Mutations in a minibinder against a fibrillin domain protein

The target is a plastid lipid-associated protein/fibrillin conserved domain-containing protein from Cyanobacteriota.

Target sequence: MQLLKKRDRKASLVTSMVDAKMIQSDESAEFDTLCRSTDLFDKQLGSWAFVATPDRSKAASESRMPPAVLGLIRLAVEDLKCFEVVEHQFGYWGLSFTNTVAIQPSNPAFCTNIPPSASGKTVLMGAPKSGLIEVSFKYPVRFVSGLVTSSRRTVLSAGDAEGNPIAQDEMPAPNLVGSNSPIAPGAPLRVKAPNIYRITFYAFDGQLVVDDLTFGF

Starting binder sequence: SEELKKIVKENLEELYDEVKEIVDAAEEVPDGEGDDEKYQAAFRQLAYAVWSLKKGNMEGYQRHKRRFLRKLRKLSKKSQRDLLKEVQKVVDN

Predicted complex (target, then binder):
């Protein structure tokens, strides 16, 4: 039997846990300061995040993540190609995408109404006709967030395994770059609930991009 | 499927050739007013066309391709060359 080299490296989850433990030097005055501020607490959570890289191989990506390995997981969308249909590239983490395409705006002109990507160069865009990005989770998660820029009111909704709505968050107005919107481009939307199996970002029939997509168990 | 992958590749190669003909025939003119907005509109139609094609929706592909090519012709030659590079990237995928 032959083991694929990439598969062996991707199965080394224990190394990522050790890296997370190393960030827990937590008894300094610096840690106390971080715990006393919601904004600084969000920064501390980001420092403990894991990074989910895309995988285009057909090797079975068993979702063997123990539920107790907890922390925020950011999707490395910067490793997607422009115009790549996004479906199962993050299947190792149990994610499936519907109605989603990766784009890499080619120059500053594209940045006139879509902000620069937080991760460098790639954002997720809703495919035509719905302004919709949908993500399904093979295993339940408890947190999902993303930075939204859209031409319309946008709702992030979370559902359980049966499709019942269990949480939502809303950007109540458009926020394209250069608009007169009071909402800055890249607005954070977040849902927290037990047993999230599906989320949708829905901008009706508008333009929708999502950056910095992050989730946690 | 293997059949869909062949159809996608052939259509994207055809699209590249169509775009290249438009770019090669275009005269060098200065950037027009609003070229950035026109570029973004064309880019979006290209993204929709590619998505539709990869999903096997040929009617959607042809519709978005027509809109893309129409918008492309209204761009400066510099912007047209930039979009040709974007099409090349997707062909090379």
């Amino acid at each position: 039997m032959q083991l694929l080299k990439k598969r062996d490296r991707k199965a080394s989850l224990v190394t990522s846990m050790v890296d997370a433990k190393m960030i827990q030097s937590d008894e300094s005055a610096e840690f106390d300061t971080l715990c006393r501020s919601t904004d600084l607490f969000d920064k501390q959570l980001g420092s403990w995040a894991f990074v989910a890289t895309p995988d285009r191989s057909k090797a079975a990506s068993e979702s063997r993540m123990p539920p107790a390995v907890l922390g925020l997981i950011r999707l490395a969308v910067e490793d997607l190609k422009c115009f790549e249909v996004v479906e199962h590239q993050f299947g190792y983490w149990g994610l499936s995408f519907t109605n989603t395409v990766a784009i890499q705006p080619s120059n500053p002109a594209f940045c006139t109404n879509i902000p620069p990507s937080a991760s460098g160069k790639t954002v997720l865009m809703g495919a035509p006709k719905s302004g919709l990005i949908e993500v399904s989770f093979k295993y339940p998660v408890r947190f999902v967030s993303g930075l939204v820029t859209s031409s319309r009111r946008t709702v992030l909704s979370a559902g359980d395994a049966e499709g019942n709505p269990i949480a939502q968050d809303e950007m109540p107005a458009p926020n394209l770059v250069g608009s007169n919107s009071p909402i800055a481009p890249g607005a954070p939307l977040r849902v927290k609930a037990p047993n999230i199996y599906r989320i949708t970002f829905y901008a009706f029939d508008g333009q929708l991009v999502v950056d910095d997509l992050t989730f946690g168990f | 499927s293997e059949e869909l992958k062949k159809i996608v590749k052939e259509n994207l190669e055809e699209l590249y050739d169509e775009v290249k003909e438009i770019v090669d025939a275009a005269e060098e003119v200065p950037d027009g007013e609003g070229d950035d907005e026109k570029y973004q509109a064309a880019f979006r139609q290209l993204a929709y066309a590619v998505w539709s094609l990869k999903k096997g929706n040929m009617e959607g592909y042809q519709r978005h391709k027509r809109r893309f090519l129409r918008k492309l012709r209204k761009l400066s030659k510099k912007s047209q060359r930039d979009l040709l590079k974007e099409v090349q990237k997707v062909v090379d995928n």

Every structure and every effect on binding described here comes from a model that predicts the complex and rates its interface, with nothing measured.

Variant 1. We begin with E86N, in the binder's fourth helix, and predicted affinity falls far below that of the start. E86 only grazes target C82, F83, Q104 and S106, yet with the shorter, uncharged asparagine the model cannot place the binder reliably. Glutamate's reach or charge may matter, though such light contacts hardly explain so large a loss. The start remains our working design.

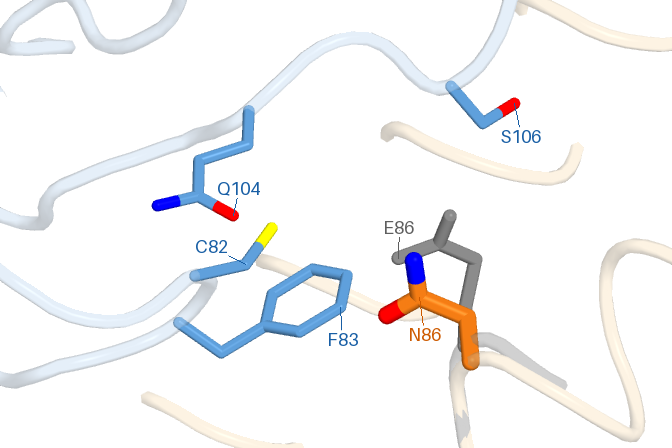
E86N overlaid on the starting pose, with the old side chain in gray, the new one in orange, and target C82, F83, Q104 and S106 in blue. Throughout, dashed lines are the polar contacts of just the one model drawn; some don't hold up in repeat predictions, and the text doesn't count them.

Variant 2. K54E, in the second helix, scores below the working design. The lysine rests against target V85, whereas the glutamate variant has no dependable pose from which to read contacts. This stretch of the target includes the acidic E84 and E87, so a plausible reading is that a negative charge is unwelcome beside it. We keep K54.

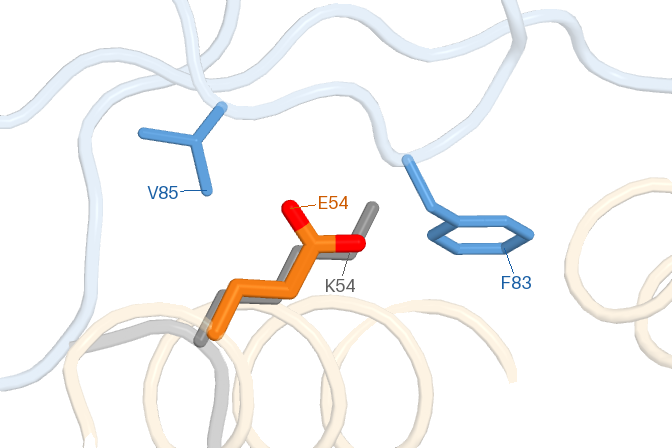
K54E on the binder, shown with target F83 and V85.

Variant 3. With W51Y, one turn back along the same helix, predicted affinity rises sharply. Tryptophan lies against target V85, V101, A127 and P128, and tyrosine keeps these partners except that it trades V101 for N99. Elsewhere, binder F43 reaches target P105, binder R44 meets target M125, and binder D82 forms a hydrogen bond to target N107. The smaller ring may let the whole binder settle more closely. This becomes the working design.

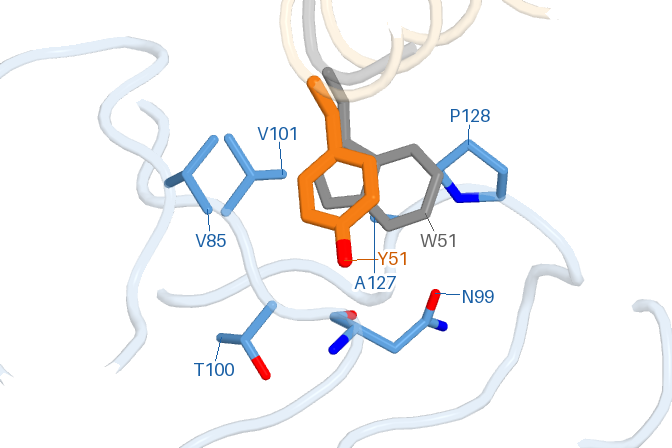
W51Y among target V85, N99, V101, A127 and P128.

Variant 4. K55Y, also in the second helix, is far less likely to bind, by the model. K55 makes a salt bridge with target E87, and once tyrosine replaces it the binder's placement becomes uncertain. A neutral ring cannot supply that charge pairing, which suggests that the bridge helps hold this end of the helix in position. The lysine stays.

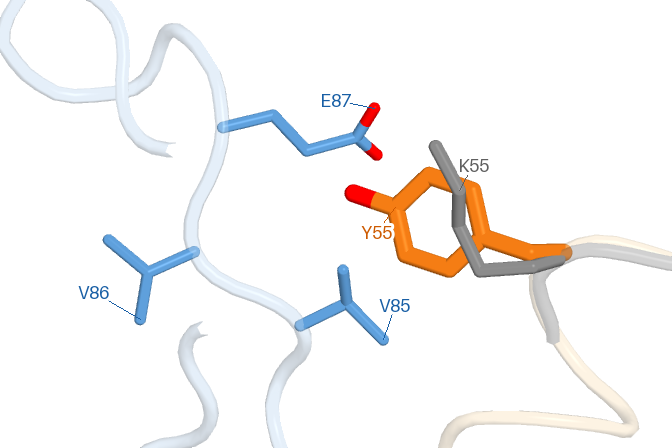
K55Y overlaid on the working design's pose, beside target V85, V86 and E87.

Variant 5. Back at position 51, Y51Q underperforms heavily in silico. The tyrosine touches target V85, N99, A127 and P128, while glutamine leaves the model without a convincing complex. Glutamine can form hydrogen bonds, but it lacks the broad, flat face that probably suits this largely nonpolar patch. We stay with Y51.

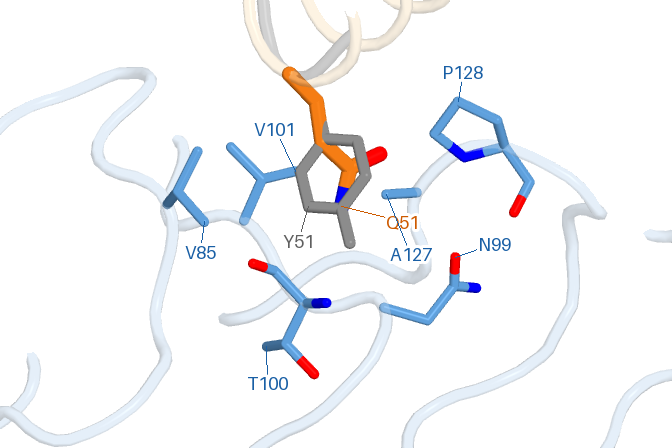
Y51Q superimposed on the working design's pose, near target V85, N99, A127 and P128.

Variant 6. Y51L, at the same site, scores far below the working design. No trustworthy arrangement emerges to replace the tyrosine's contacts with target V85, N99, A127 and P128. Since leucine is hydrophobic, greasiness alone appears insufficient. Taken together, the residues tried here point to a need for an aromatic ring, with tyrosine fitting better than tryptophan, and tyrosine is retained.

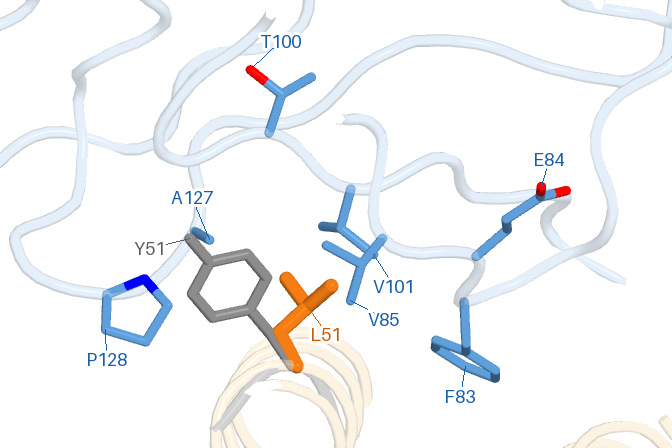
Y51L overlaid on the working design's pose, with target F83, V85, V101, A127 and P128.

Variant 7. E37L, near the beginning of the second helix, outperforms the working design in silico. The glutamate has no lasting contact with the target, but leucine leans on target L176 and G178. Binder Q40 also gains contact with target A109 and a hydrogen bond to target Q207, and binder R44 bonds to the backbone of target G206. Pairing leucine with leucine plausibly extends the hydrophobic edge of the interface. We carry E37L forward alongside W51Y.

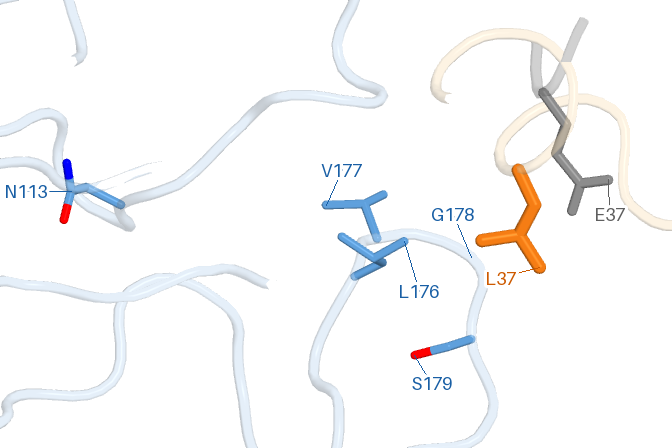
E37L next to target N113, L176, V177 and G178.

Variant 8. With L46I, midway along the second helix, predicted affinity falls. Both side chains sit against target F83. Binder Y48 gains a hydrogen bond to the backbone of target G126, while binder Q40 loses touch with target A109. That exchange does not clearly explain the drop, although isoleucine branches closer to the backbone and may fit this helical position less comfortably. We keep L46.

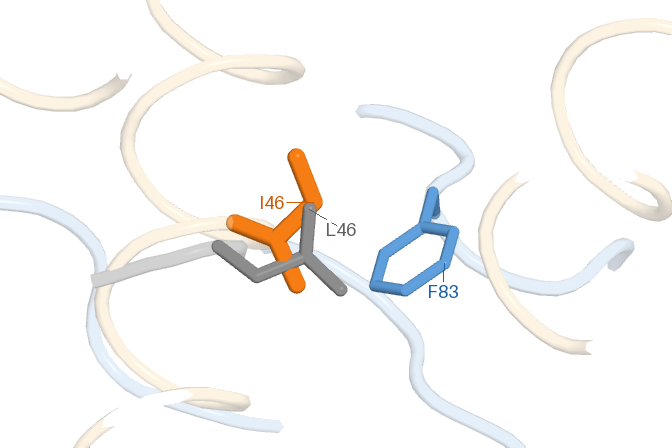
L46I beside target F83.

Variant 9. Y39N, in the second helix, makes the design less likely to bind, by the model. Tyrosine lies against target N107 and F110, whereas asparagine contacts target A109 and hydrogen-bonds to its backbone. Other contacts shift too: the bond to target Q207 passes from binder Q40 to binder R44, which lets go of the backbone of target D205. The new contacts apparently do not make up for the lost ring and this rearrangement, and Y39 remains.

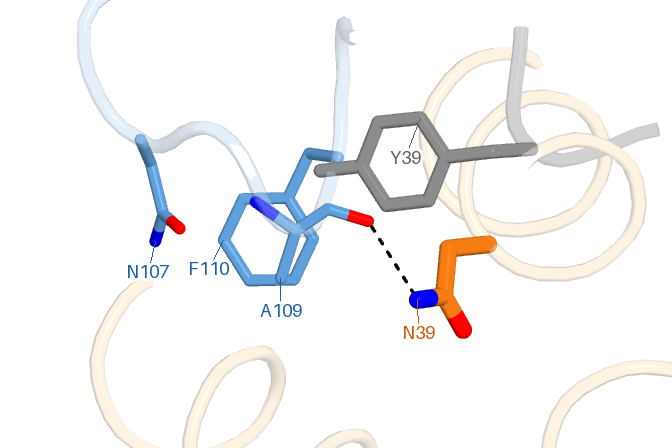
Y39N with target N107, A109 and F110.

Variant 10. Next door, Q40H scores far below the working design. Glutamine nestles against target A109 and F110 while hydrogen-bonding to target Q207 and the backbone of V177. Histidine touches target F110 and L176 but makes neither bond. Although histidine is polar, its rigid ring probably cannot put a donor and an acceptor where the flexible glutamine does. The mutation is set aside.

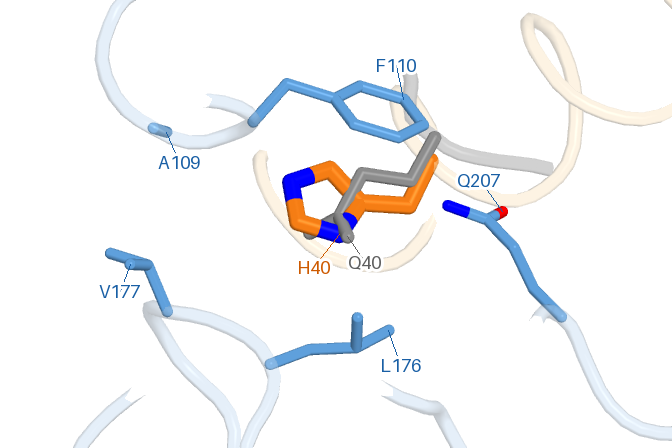
Q40H among target A109, F110, L176, V177 and Q207.

Variant 11. Predicted affinity falls steeply with F43D, one turn further along the helix. The phenylalanine sits among target F83, I103, P105 and F110, and with aspartate the model finds no reliable way to dock the binder. The likely cost is twofold: a large hydrophobic ring disappears, and a charge that prefers water faces a nonpolar surface. We hold on to F43.

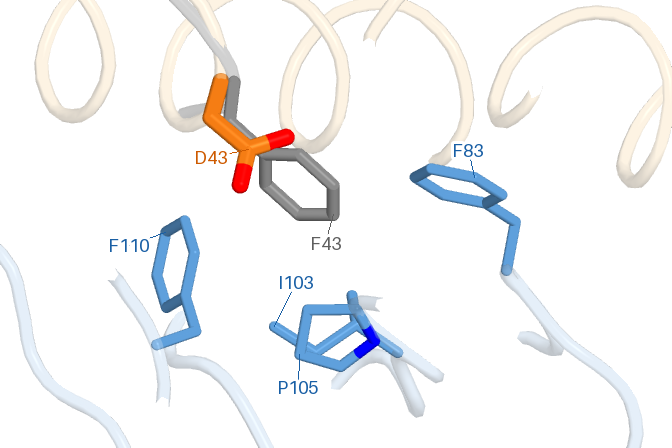
F43D superimposed on the working design's pose, with target F83, I103, P105 and F110.

Variant 12. We return to position 40 with Q40M, which underperforms in silico. Methionine keeps the contact with target F110, but gives up target A109 and the hydrogen bonds to V177 and Q207. Binder N93 also loses its bond to the backbone of target C82. Methionine's flexibility may be why it costs less than histidine, but both results suggest that this site favors glutamine's amide. Q40 stays.

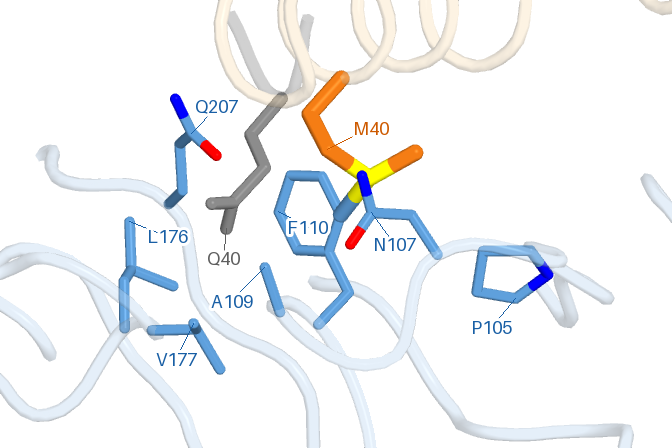
Q40M shown with target A109, F110, V177 and Q207.

Variant 13. K89E, in the fourth helix, is much less likely to bind, by the model. Lysine runs alongside target C82 and hydrogen-bonds to the backbone of target Q104, while glutamate holds no persistent contact. Among other shifts, binder Q40 loses its bond to target Q207, and binder R44 its bond to target D205. A carboxylate is a poor partner for backbone carbonyls, so the new negative charge may matter more than the missing lysine contacts. We keep K89.

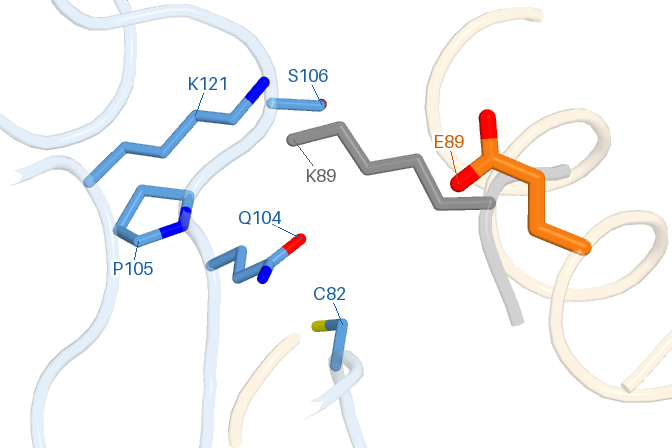
K89E near target C82, Q104, S106 and K121.

Variant 14. With V90G, near the end of the fourth helix, predicted affinity rises. Valine presses on target F83, which glycine only brushes, so the local contact does not explain the gain. Further away, binder Y39 meets target A109, binder Q40 bonds to that residue's backbone, and binder H64 reaches target P128. Removing bulk here perhaps lets the rest of the binder seat better. V90G joins the working design.

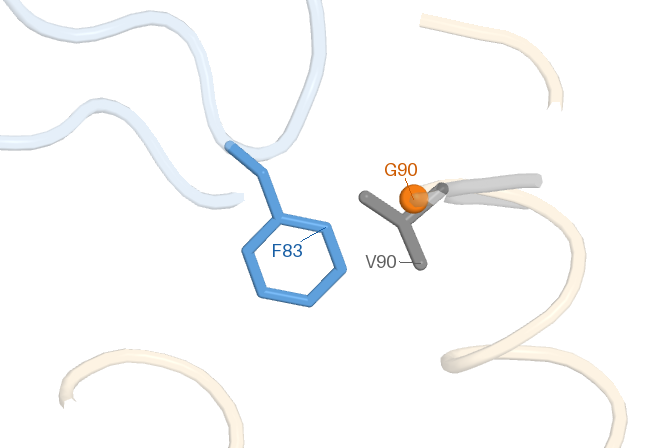
V90G beside target F83.

Variant 15. K89H, right beside the new glycine, scores about level with the working design. Histidine gives up the lysine's contact with target C82 and its bond to the backbone of target Q104, and only skims target F83. Those lysine contacts therefore look dispensable, at least with G90 present, which supports charge as the reason for glutamate's poor showing. With nothing gained, K89 stays.

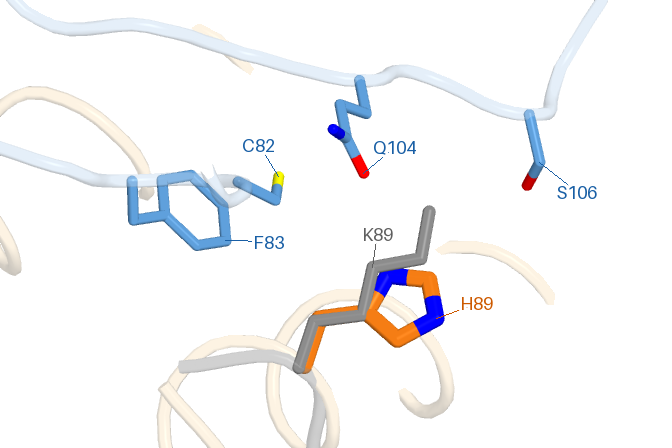
K89H with target C82, F83, Q104 and S106.

Variant 16. L46M, in the second helix, leaves predicted affinity essentially unchanged. Methionine rests on target F83, as leucine does. Binder Y51 picks up target V101, while binder Y39 loses target A109. Neither leucine nor methionine branches next to the backbone, which may be why both do better than isoleucine. The working design keeps L46.

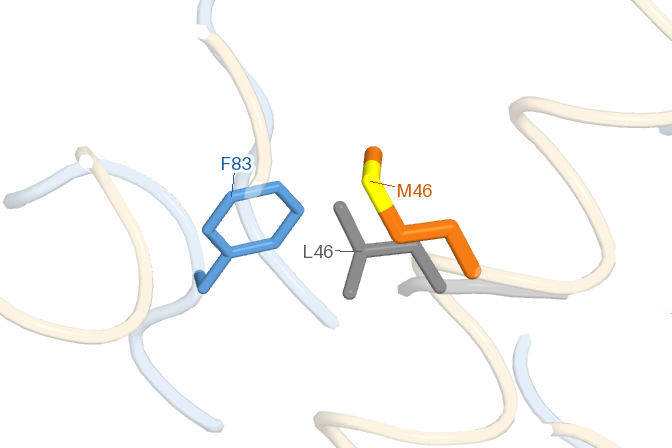
L46M next to target F83.

The best design of the series combines E37L, W51Y and V90G. It scores far above the start, and the model is confident of its interface.

Final binder sequence: SEELKKIVKENLEELYDEVKEIVDAAEEVPDGEGDDLKYQAAFRQLAYAVYSLKKGNMEGYQRHKRRFLRKLRKLSKKSQRDLLKEVQKGVDN

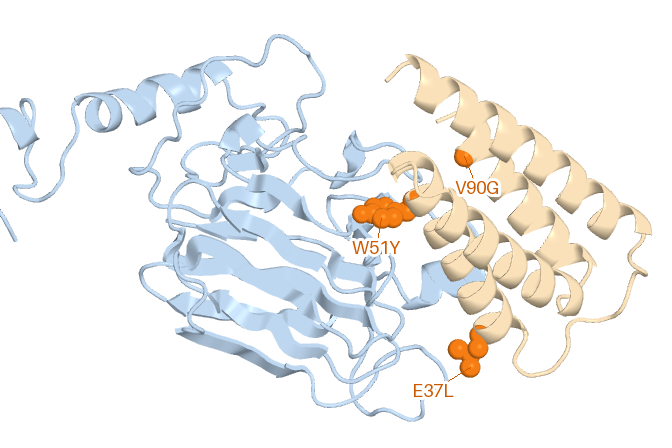
The whole final complex, with the target in pale blue, the binder in pale orange, and the side chains that differ from the start as orange spheres.

So what does this target want from a binder? The predictions favor a helix that lays nonpolar side chains across its hydrophobic surface. Binder F43 supplies a ring among target F83, I103, P105 and F110, while binder L46, A47 and V50 also cover F83, with methionine an equal alternative at 46. Toward one end of the helix, the model prefers tyrosine at 51, against target V85, N99, A127 and P128. Toward the other, it prefers leucine at 37, against target L176, and tyrosine at 39, beside target N107 and A109.

Around that core, the predictions favor well-placed polar groups. In the final complex, binder Q40 hydrogen-bonds to target A109, N113 and Q207, binder K54 bonds to the backbone of target F83, and binder K55 pairs with target E87. Binder R44 and Y48 also bond to the target's backbone, though neither is varied here. On the fourth helix, the favored residues are glutamate at 86, now bonded to target S106, lysine or histidine at 89, and glycine rather than valine at 90.

The choices to avoid, by the model, are acidic residues at binder positions 43, 54 and 89, glutamine or leucine at 51, asparagine at 39 or 86, tyrosine at 55, isoleucine at 46, and histidine or methionine in place of the glutamine at 40.